Designing a minibinder against an S24/S26 peptidase domain protein from Komagataeibacter

A tyrosine on a target helix is the landmark of this site, with side chains from two binder helices gathered around it. Beside it runs a nonpolar surface of methionine, isoleucine, leucine and valine, edged on one side by glutamates. The target is a Komagataeibacter protein containing a peptidase S24/S26A/S26B/S26C domain, and the binder is a helical chain of 77 residues. All structures and binding outcomes here are computer predictions, and none is a measurement.

Target sequence: MREEIRQAREIVQYAMDKTGKDPTNLARLAGVVPSTLTRLMGDNPTSAPTYKTIMAVMAAAGIMDVLRSNMQEASKRVPLYGDVGAGQRITRVDGDTPLEFVDAPLWAEAGTCALIVKGDSMFPAYWEGDIIYFDKGNMIPFEDALYRECVVALDTDELYLKQVTPGIAPGTATLVSYNASPIRDVVARWVSPVTFVDRRFRK

Starting binder: FFEELEKYAKDEETKIFLKVLEFFVRELEKEEEALEKGKDKEREETIREMRSYINELYYVLWVKTGKLALRYKRRRR

Folding the sequences together gives this model.
């Protein structure tokens, strides 16, 4: 049996146990076609349900409410994906496993994530070890973030922390460092403005 | 990664969240592969939604187990 089918069967079995319903009645409660679940829970399942079907089952069984309750009871925390600095390698923020979770304001946008500052190119505004936050749902063209301090992606997997300013050539930016030379006339794949900075660990 | 987290899943609620996480990660991989074939906005929106839930599950598992970052370093070899 394929791993995804086994995983789906375990999720649906838990939902059946929690609701006290058989596959047919669980499917009706979830608003999905009953054969989807009866086939999965039968002797020889050949396919896993879709992501949306599993979501519907979890919602019907109250599992999503439990997940939401756990999120609401804890302090707001957001994923920390790695470091940011002048050309240092960084974990991609899409699809990667977070290194850990860090505190954030309760009103932080849903896509908010964090990086740790490495190096001193933005000193004294940013110190090595500061935690910076940005919204990965707000990866925008540099023209929409002029004069803001941003996480900047160029042509590589590396992320930079810079102030974005207009370049001399049309369509380009100058990336300003407060403690290093600027990088002139670059084309950024995206920028995302810094939304919060945690400076508590400075000494 | 998931195998190491199972050691710290002490109750049924935590175990089910881990199984859901594993399932969603596999489904995300499938959706990302399909997107490479020249894809639409609806698929991109589904991928963003899946990533959001995956991050929520990572967060809940971190809170319940305290054991997320210890094993991330192995993936970078």
């Amino acid at each position: 049996m394929r791993e995804e089918i086994r995983q789906a069967r375990e999720i649906v079995q838990y939902a059946m146990d929690k609701t006290g319903k058989d596959p047919t009645n669980l499917a009706r409660l979830a608003g999905v076609v009953p054969s989807t679940l009866t086939r999965l829970m039968g002797d020889n399942p050949t396919s896993a349900p879709t992501y949306k079907t599993i979501m519907a089952v979890m919602a019907a069984a109250g599992i999503m409410d439990v997940l939401r309750s756990n999120m609401q009871e804890a302090s707001k925390r957001v994923p920390l994906y790695g470091d940011v600095g002048a050309g240092q390698r960084i974990t991609r923020v899409d699809g990667d496993t977070p290194l850990e979770f860090v505190d954030a304001p309760l009103w932080a946008e849903a896509g908010t994530c964090a990086l740790i500052v490495k190096g001193d190119s933005m000193f004294p505004a940013y110190w090595e070890g500061d935690i910076i936050y940005f919204d990965k749902g707000n990866m925008i063209p540099f023209e929409d973030a002029l004069y803001r301090e941003c996480v900047v992606a160029l042509d590589t997997d590396e992320l930079y922390l810079k102030q974005v300013t207009p370049g001399i050539a049309p369509g380009t930016a100058t990336l300003v460092s407060y403690n290093a030379s600027p990088i002139r006339d670059v084309v950024a794949r995206w920028v995302s403005p810094v939304t919060f900075v945690d400076r508590r660990f400075r000494k | 990664f998931f195998e190491e987290l199972e050691k710290y899943a002490k109750d049924e609620e935590t175990k089910i969240f881990l199984k859901v996480l594993e399932f969603f990660v596999r489904e995300l991989e499938k959706e990302e592969e399909a997107l490479e074939k020249g894809k639409d906005k609806e698929r991109e929106e589904t991928i963003r939604e899946m990533r959001s839930y995956i991050n929520e599950l990572y967060y809940v598992l971190w809170v319940k187990t305290g054991k997320l970052a210890l094993r991330y370093k192995r993936r970078r070899r």

That tyrosine is the target's Tyr51. At the start, the binder's second helix lies along target residues Glu3 to Tyr14, and its third helix reaches from Tyr51 across Met55, Leu67 and Met71. Every mutation is in the binder, and each design is compared with its parent, the best sequence up to that point.

The design with Thr46Ser and Arg51Phe leaves predicted binding about the same. Serine lacks threonine's methyl group but still rests against the target's Tyr51. The binder's Arg51 only grazes target Asp94, and phenylalanine finds no lasting partner. The binder shifts, bringing its Phe23 onto Tyr51 and taking its Tyr59 away from target Ser75 and Arg77. The parent stays.

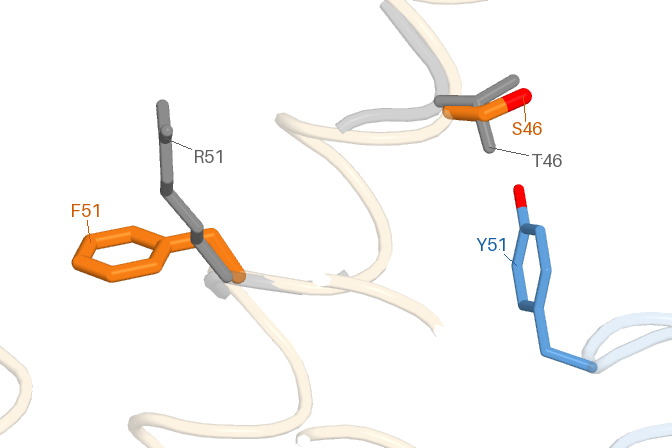
Thr46Ser and Arg51Phe with target Tyr51, the old binder overlaid on the new pose; in the close-ups, old side chains are gray, new ones orange and target residues blue. Dashes in these pictures mark polar contacts in a single prediction; the discussion ignores those that don't recur across predictions.

Ile16Tyr with Arg26Tyr is expected to hurt binding. Tyr16 keeps isoleucine's contacts with target Ile11 and Tyr14, reaches Ile63 and hydrogen-bonds to the Ile11 backbone. Tyr26 hydrogen-bonds to target Glu4 but gives up Glu3, and the binder's Glu13 leaves target Val66. Removing a positive charge beside two glutamates may cost more than the new bonds return, though either mutation could be responsible. Both are dropped.

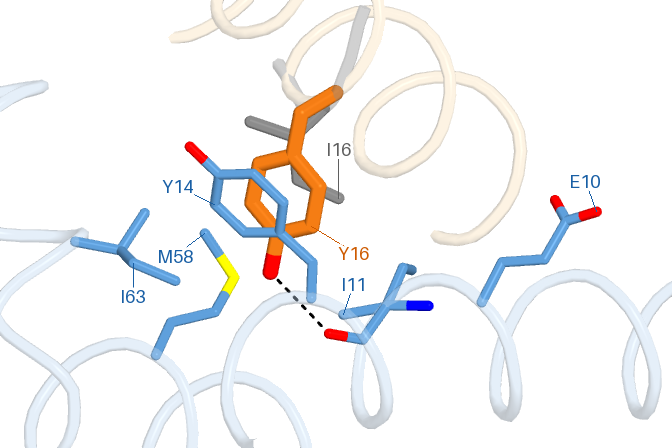
Ile16Tyr with target Glu10, Ile11, Tyr14, Met58 and Ile63.

Combining Tyr53Trp and Tyr59Ser makes little difference to predicted binding. Tryptophan keeps target Met55 and Met64 and extends to Leu67 and Met71, but loses tyrosine's hydrogen bond to Arg68. Ser59 holds none of the old ring's contacts, which include target Met71, Ala74 and Phe101. The pose shifts, and a gain at one position may offset a loss at the other. Neither is kept.

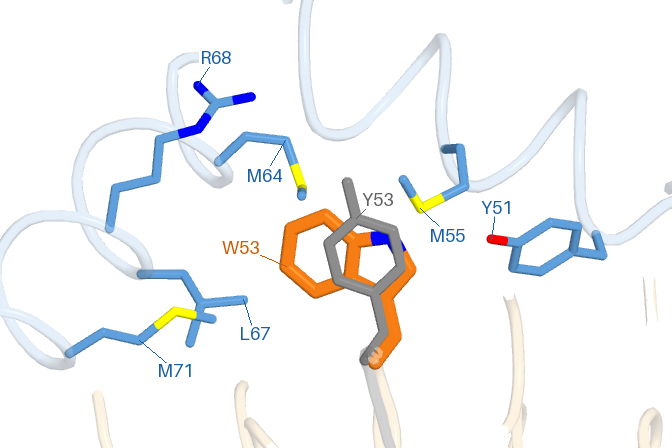
Tyr53Trp with target Tyr51, Met55, Met64, Leu67, Arg68 and Met71.

Val20Phe with Phe23Leu gives a poorer predicted binder. In the parent, Val20 sits against target Ile11 and Met58, while Phe23 covers Gln7, Ala8, Ile11 and Ile54. The mutant cannot be placed on the target reliably, so its contacts are unknown. A ring might crowd the valine's space, or leucine might underfill the phenylalanine's. The parent is retained.

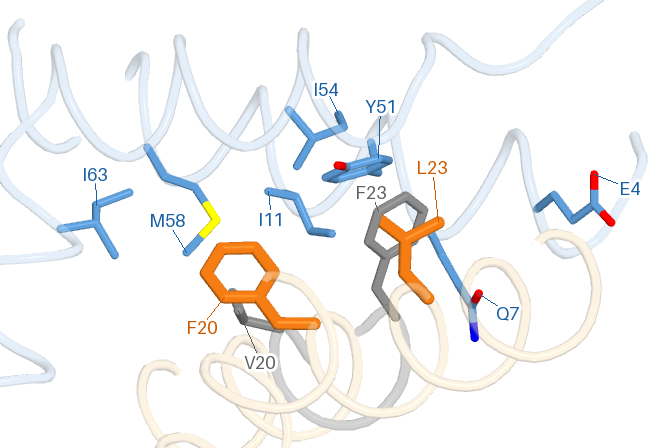
Phe23Leu and Val20Phe with target residues including Gln7, Ile11, Ile54 and Met58.

With Leu68Tyr and Arg75Leu, predicted binding is essentially unchanged. Both lie in the binder's fourth helix, where Leu68 touches target Phe101 and Arg75 brushes Asp96 and Thr97. Neither replacement makes a stable contact, and the binder's Trp62 also leaves Phe101, which suggests that this outlying patch contributes little. The pair is set aside.

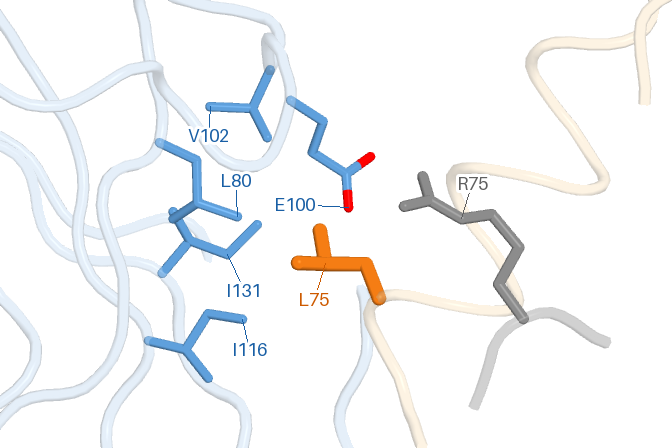
Arg75Leu with target Leu80, Glu100, Val102, Ile116 and Ile131, the old binder overlaid on the new pose.

Glu12Gln and Glu49Gln together have no clear effect on predicted binding. Each swaps an acid for a neutral amide of similar size. Gln12 settles against target Tyr14, which the glutamate hardly reaches, and Gln49 trades packing on Tyr51 for a hydrogen bond to it. These tidier contacts bring no evident benefit, and the parent stands.

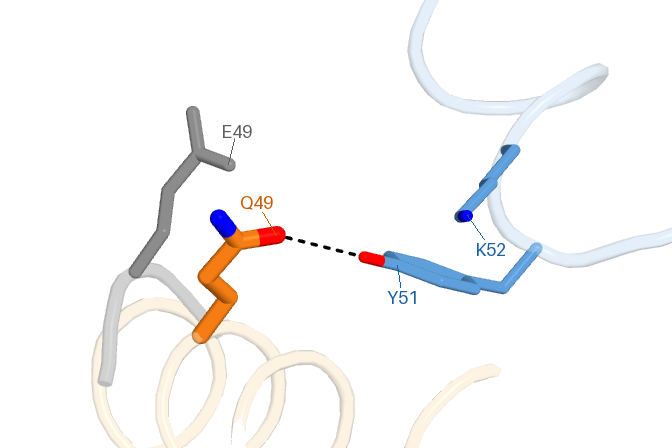
Glu49Gln with target Tyr51 and Lys52.

Met50Leu alone is neutral for predicted binding. Leucine leans on target Tyr51 as methionine does, so either nonpolar side chain seems to serve. The binder shifts, its Phe23 gaining target Ala48, its Tyr53 losing Met64 and its Tyr59 losing Ala74 and Ser75. Methionine stays.

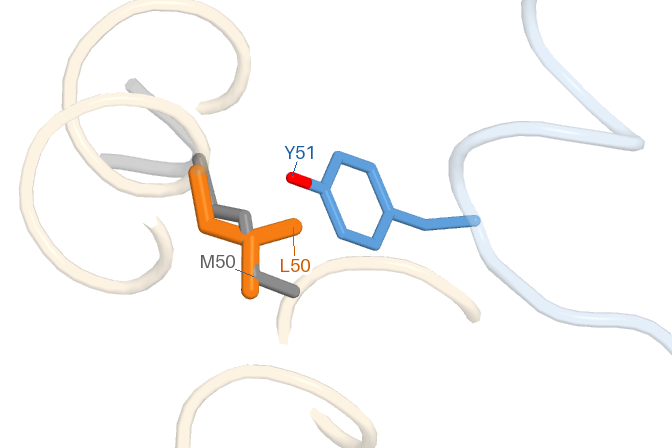
Met50Leu with target Tyr51.

Glu13Lys with Tyr53Ile is predicted to diminish binding. Lysine still lies against target Val66, with the charge reversed. Ile53 keeps Met55 but loses both Met64 and the hydrogen bond to Arg68. The shorter side chain's reduced reach is a plausible cause, although the lysine may share the blame. Neither is carried forward.

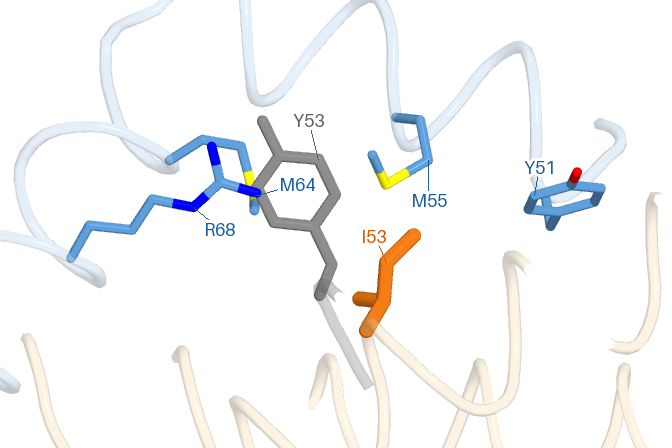
Tyr53Ile with target Tyr51, Met55, Met64 and Arg68.

For Tyr72Val with Arg75Val, predicted binding holds level. Position 72 has no regular target partner before or after, and position 75 loses only a glancing touch on target Asp96 and Thr97. This end of the binder again appears peripheral, and the parent is unchanged.

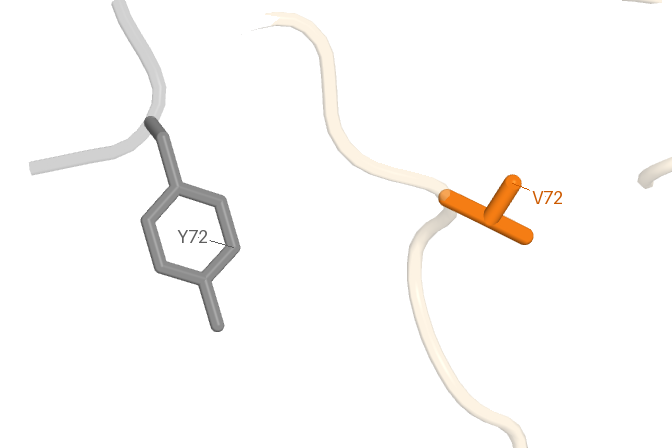
Tyr72Val, the old binder overlaid on the new pose, with no target residue near enough to draw.

Glu13Leu with Glu22Gln is expected to help binding. Leu13 keeps the contact with target Val66, now pairing one nonpolar side chain with another. Gln22 gives up a hydrogen bond to target Gln7 and only skims that residue, but it removes a negative charge close to Glu3. Better nonpolar matching and less repulsion are both reasonable explanations, and this design cannot separate them. It becomes the parent.

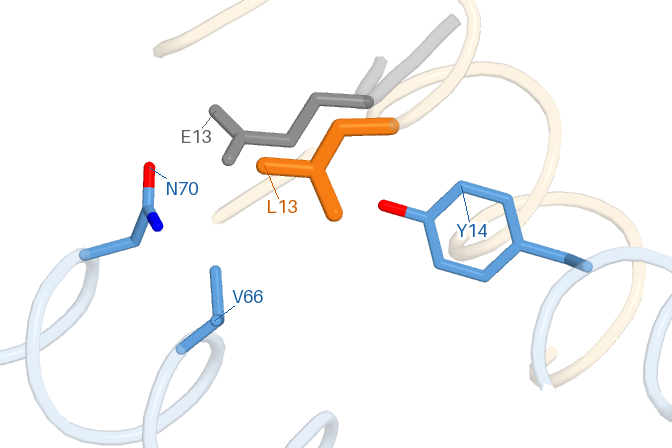
Glu13Leu with target Tyr14, Val66 and Asn70.

Adding Lys19Arg and Leu68Glu yields a better predicted binder. Arginine preserves the salt bridge to target Glu10 and also packs against Gln7 and Ile11, as its longer side chain and flat guanidinium group allow. Position 68 is clear of the target both in this parent and in the mutant. The pose shifts, and the binder's Tyr59 loses a hydrogen bond to the backbone of target Arg77. Arginine is the likelier contributor, though it is not tested alone. Both mutations pass into the new parent.

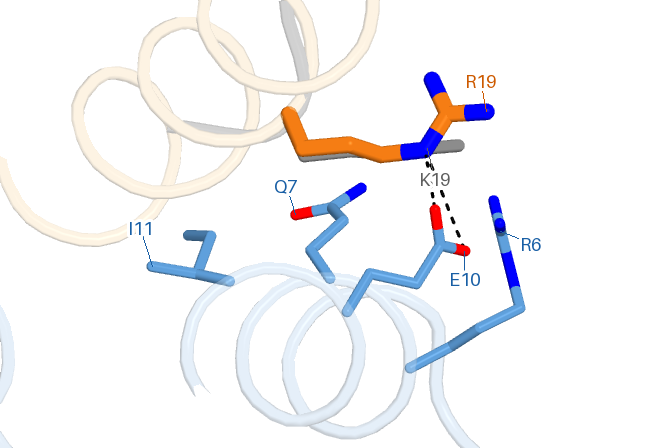
Lys19Arg with target Arg6, Gln7, Glu10 and Ile11.

Gln22Lys with Met50Leu is expected to hurt binding. Lys22 lies against target Gln7, as glutamine does in this parent, and Leu50 stays on Tyr51. The binder shifts, and its Trp62 picks up target Phe101. These contacts do not explain the decline. Since Met50Leu is neutral on the starting binder, suspicion falls on the lysine, so a positive charge near the acidic edge may not be enough. Both are discarded.

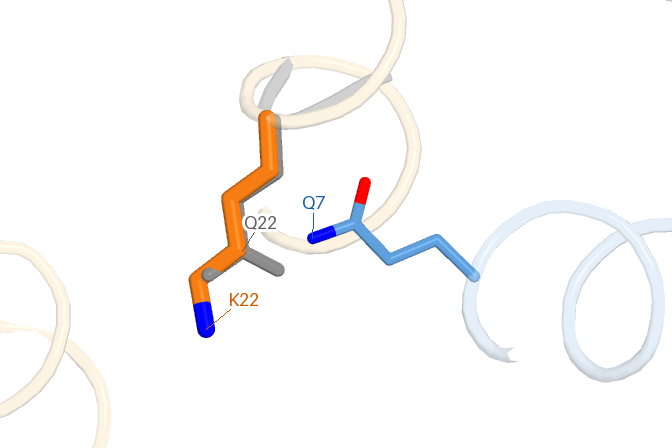
Gln22Lys with target Gln7, the old binder overlaid on the new pose.

Phe23Gln with Lys67Phe makes a much poorer predicted binder. The parent's Phe23 nestles among target Glu4, Ala8, Thr50 and Ile54, with its backbone hydrogen-bonded to Gln7. Gln23 touches only Tyr51, and the binder adopts a different pose. Position 67 merely loses a faint contact with target Leu106. Replacing a well-enclosed ring with a polar side chain probably removes an anchor, although the two mutations are not separated. The parent stays.

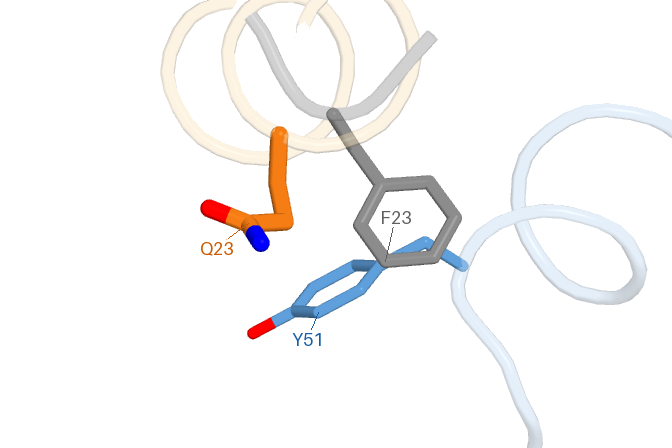
Phe23Gln with target Tyr51, the old binder overlaid on the new pose.

Arg19Lys with Met50Ile is predicted to diminish binding. Lysine retains the salt bridge to target Glu10 but lets go of Gln7 and Ile11, while Ile50 still meets Tyr51. As the pose shifts, the binder's Phe23 loses target Glu4 and its Lys64 loses a hydrogen bond to Asn70. This fits the idea that arginine offers more than charge, though isoleucine, which is less suited to helices, could also matter. Arg19 and Met50 remain.

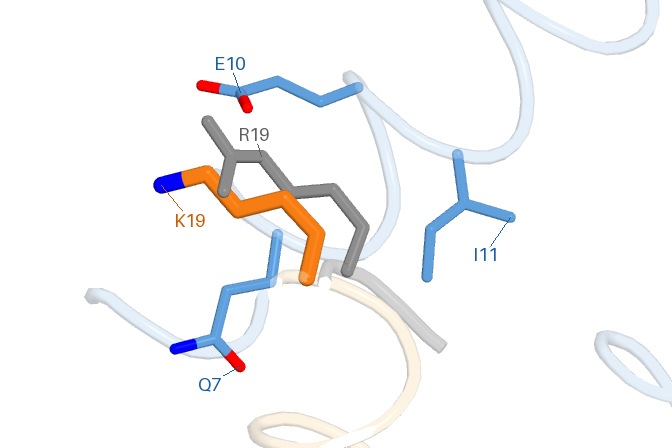
Arg19Lys with target Gln7, Glu10 and Ile11, the old binder overlaid on the new pose.

The design carrying Phe24Ile and Glu49Met is a poorer predicted binder. Phe24 spans target Tyr51 and Met55, whereas isoleucine reaches only Tyr51, and Met49 has less contact with that tyrosine than the glutamate does. The binder's Phe23 also moves toward Tyr51 and away from Glu4, Gln7 and Ala8. The ring at 24 may therefore help seat its neighbor as well as cover Met55. Neither mutation is kept.

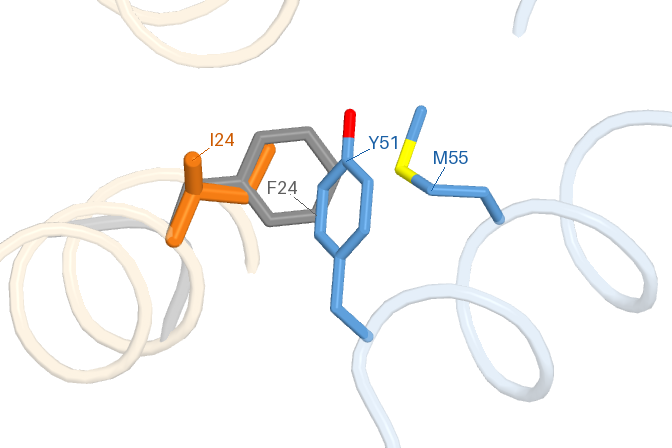
Phe24Ile with target Tyr51 and Met55, the old binder overlaid on the new pose.

Glu56Met is predicted to boost binding. The glutamate forms a salt bridge with target Arg68 in the starting binder, but in this parent it only lies against Met71. Methionine keeps that contact and adds Leu67. As a lone mutation it earns the credit, probably because a flexible nonpolar side chain suits this surface better than an unpaired charge. It is kept.

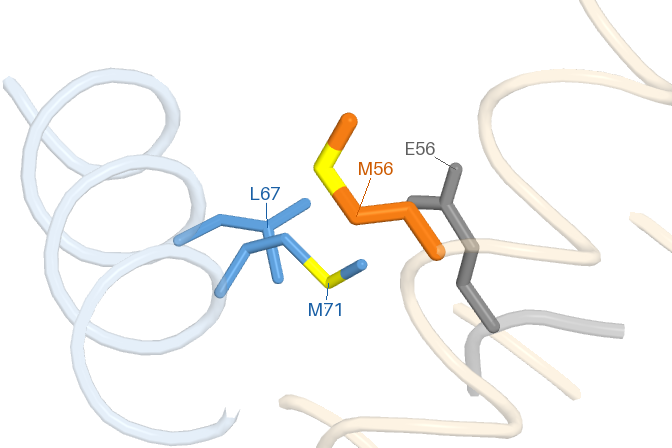
Glu56Met with target Leu67 and Met71.

This last design is the best overall. It carries Glu13Leu, Lys19Arg, Glu22Gln, Glu56Met and Leu68Glu, has a confidently modelled interface, and is a far better predicted binder than the start.

Final binder: FFEELEKYAKDELTKIFLRVLQFFVRELEKEEEALEKGKDKEREETIREMRSYINMLYYVLWVKTGKEALRYKRRRR

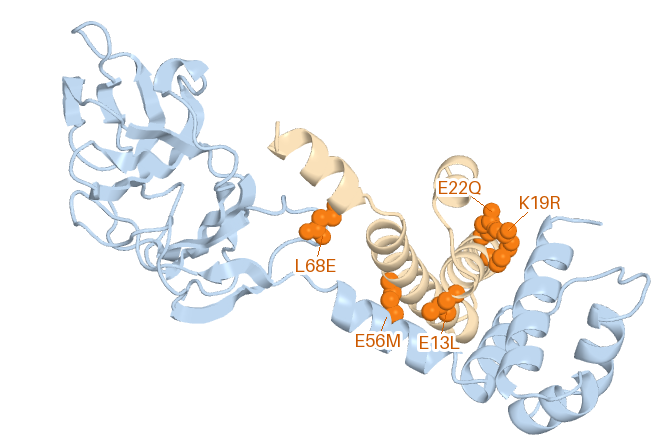
The final complex, with the target in pale blue, the binder in pale orange and the side chains that differ from the start as orange spheres.

The predictions favor a nonpolar core on the binder's second and third helices. They favor phenylalanine at 23, against target Ala8 and Ile54, and at 24, across Tyr51 and Met55, with a compact valine at 20 beside Ile11 and Met58. Position 53 appears to want a large aromatic side chain that covers Met55 and can reach Met64. Methionine at 56, the only gain traced to a single mutation, joins the binder's Phe17, Leu57 and Val60 around target Leu67. Leucine at 13 suits Val66, and either methionine or leucine at 50 can meet Tyr51.

Along the acidic edge, the predictions favor arginine at 19 for target Glu10 and neutral glutamine at 22, with the binder's Arg26 and Lys30 left facing Glu3 and Glu4. They argue against smaller or polar replacements for the rings at 23, 24 and 53, added bulk at 16 or 20, and a charge at 22, though these cautions all rest on paired mutations. The fourth helix appears to offer little, and a new hydrogen bond is not in itself a sign of better predicted binding.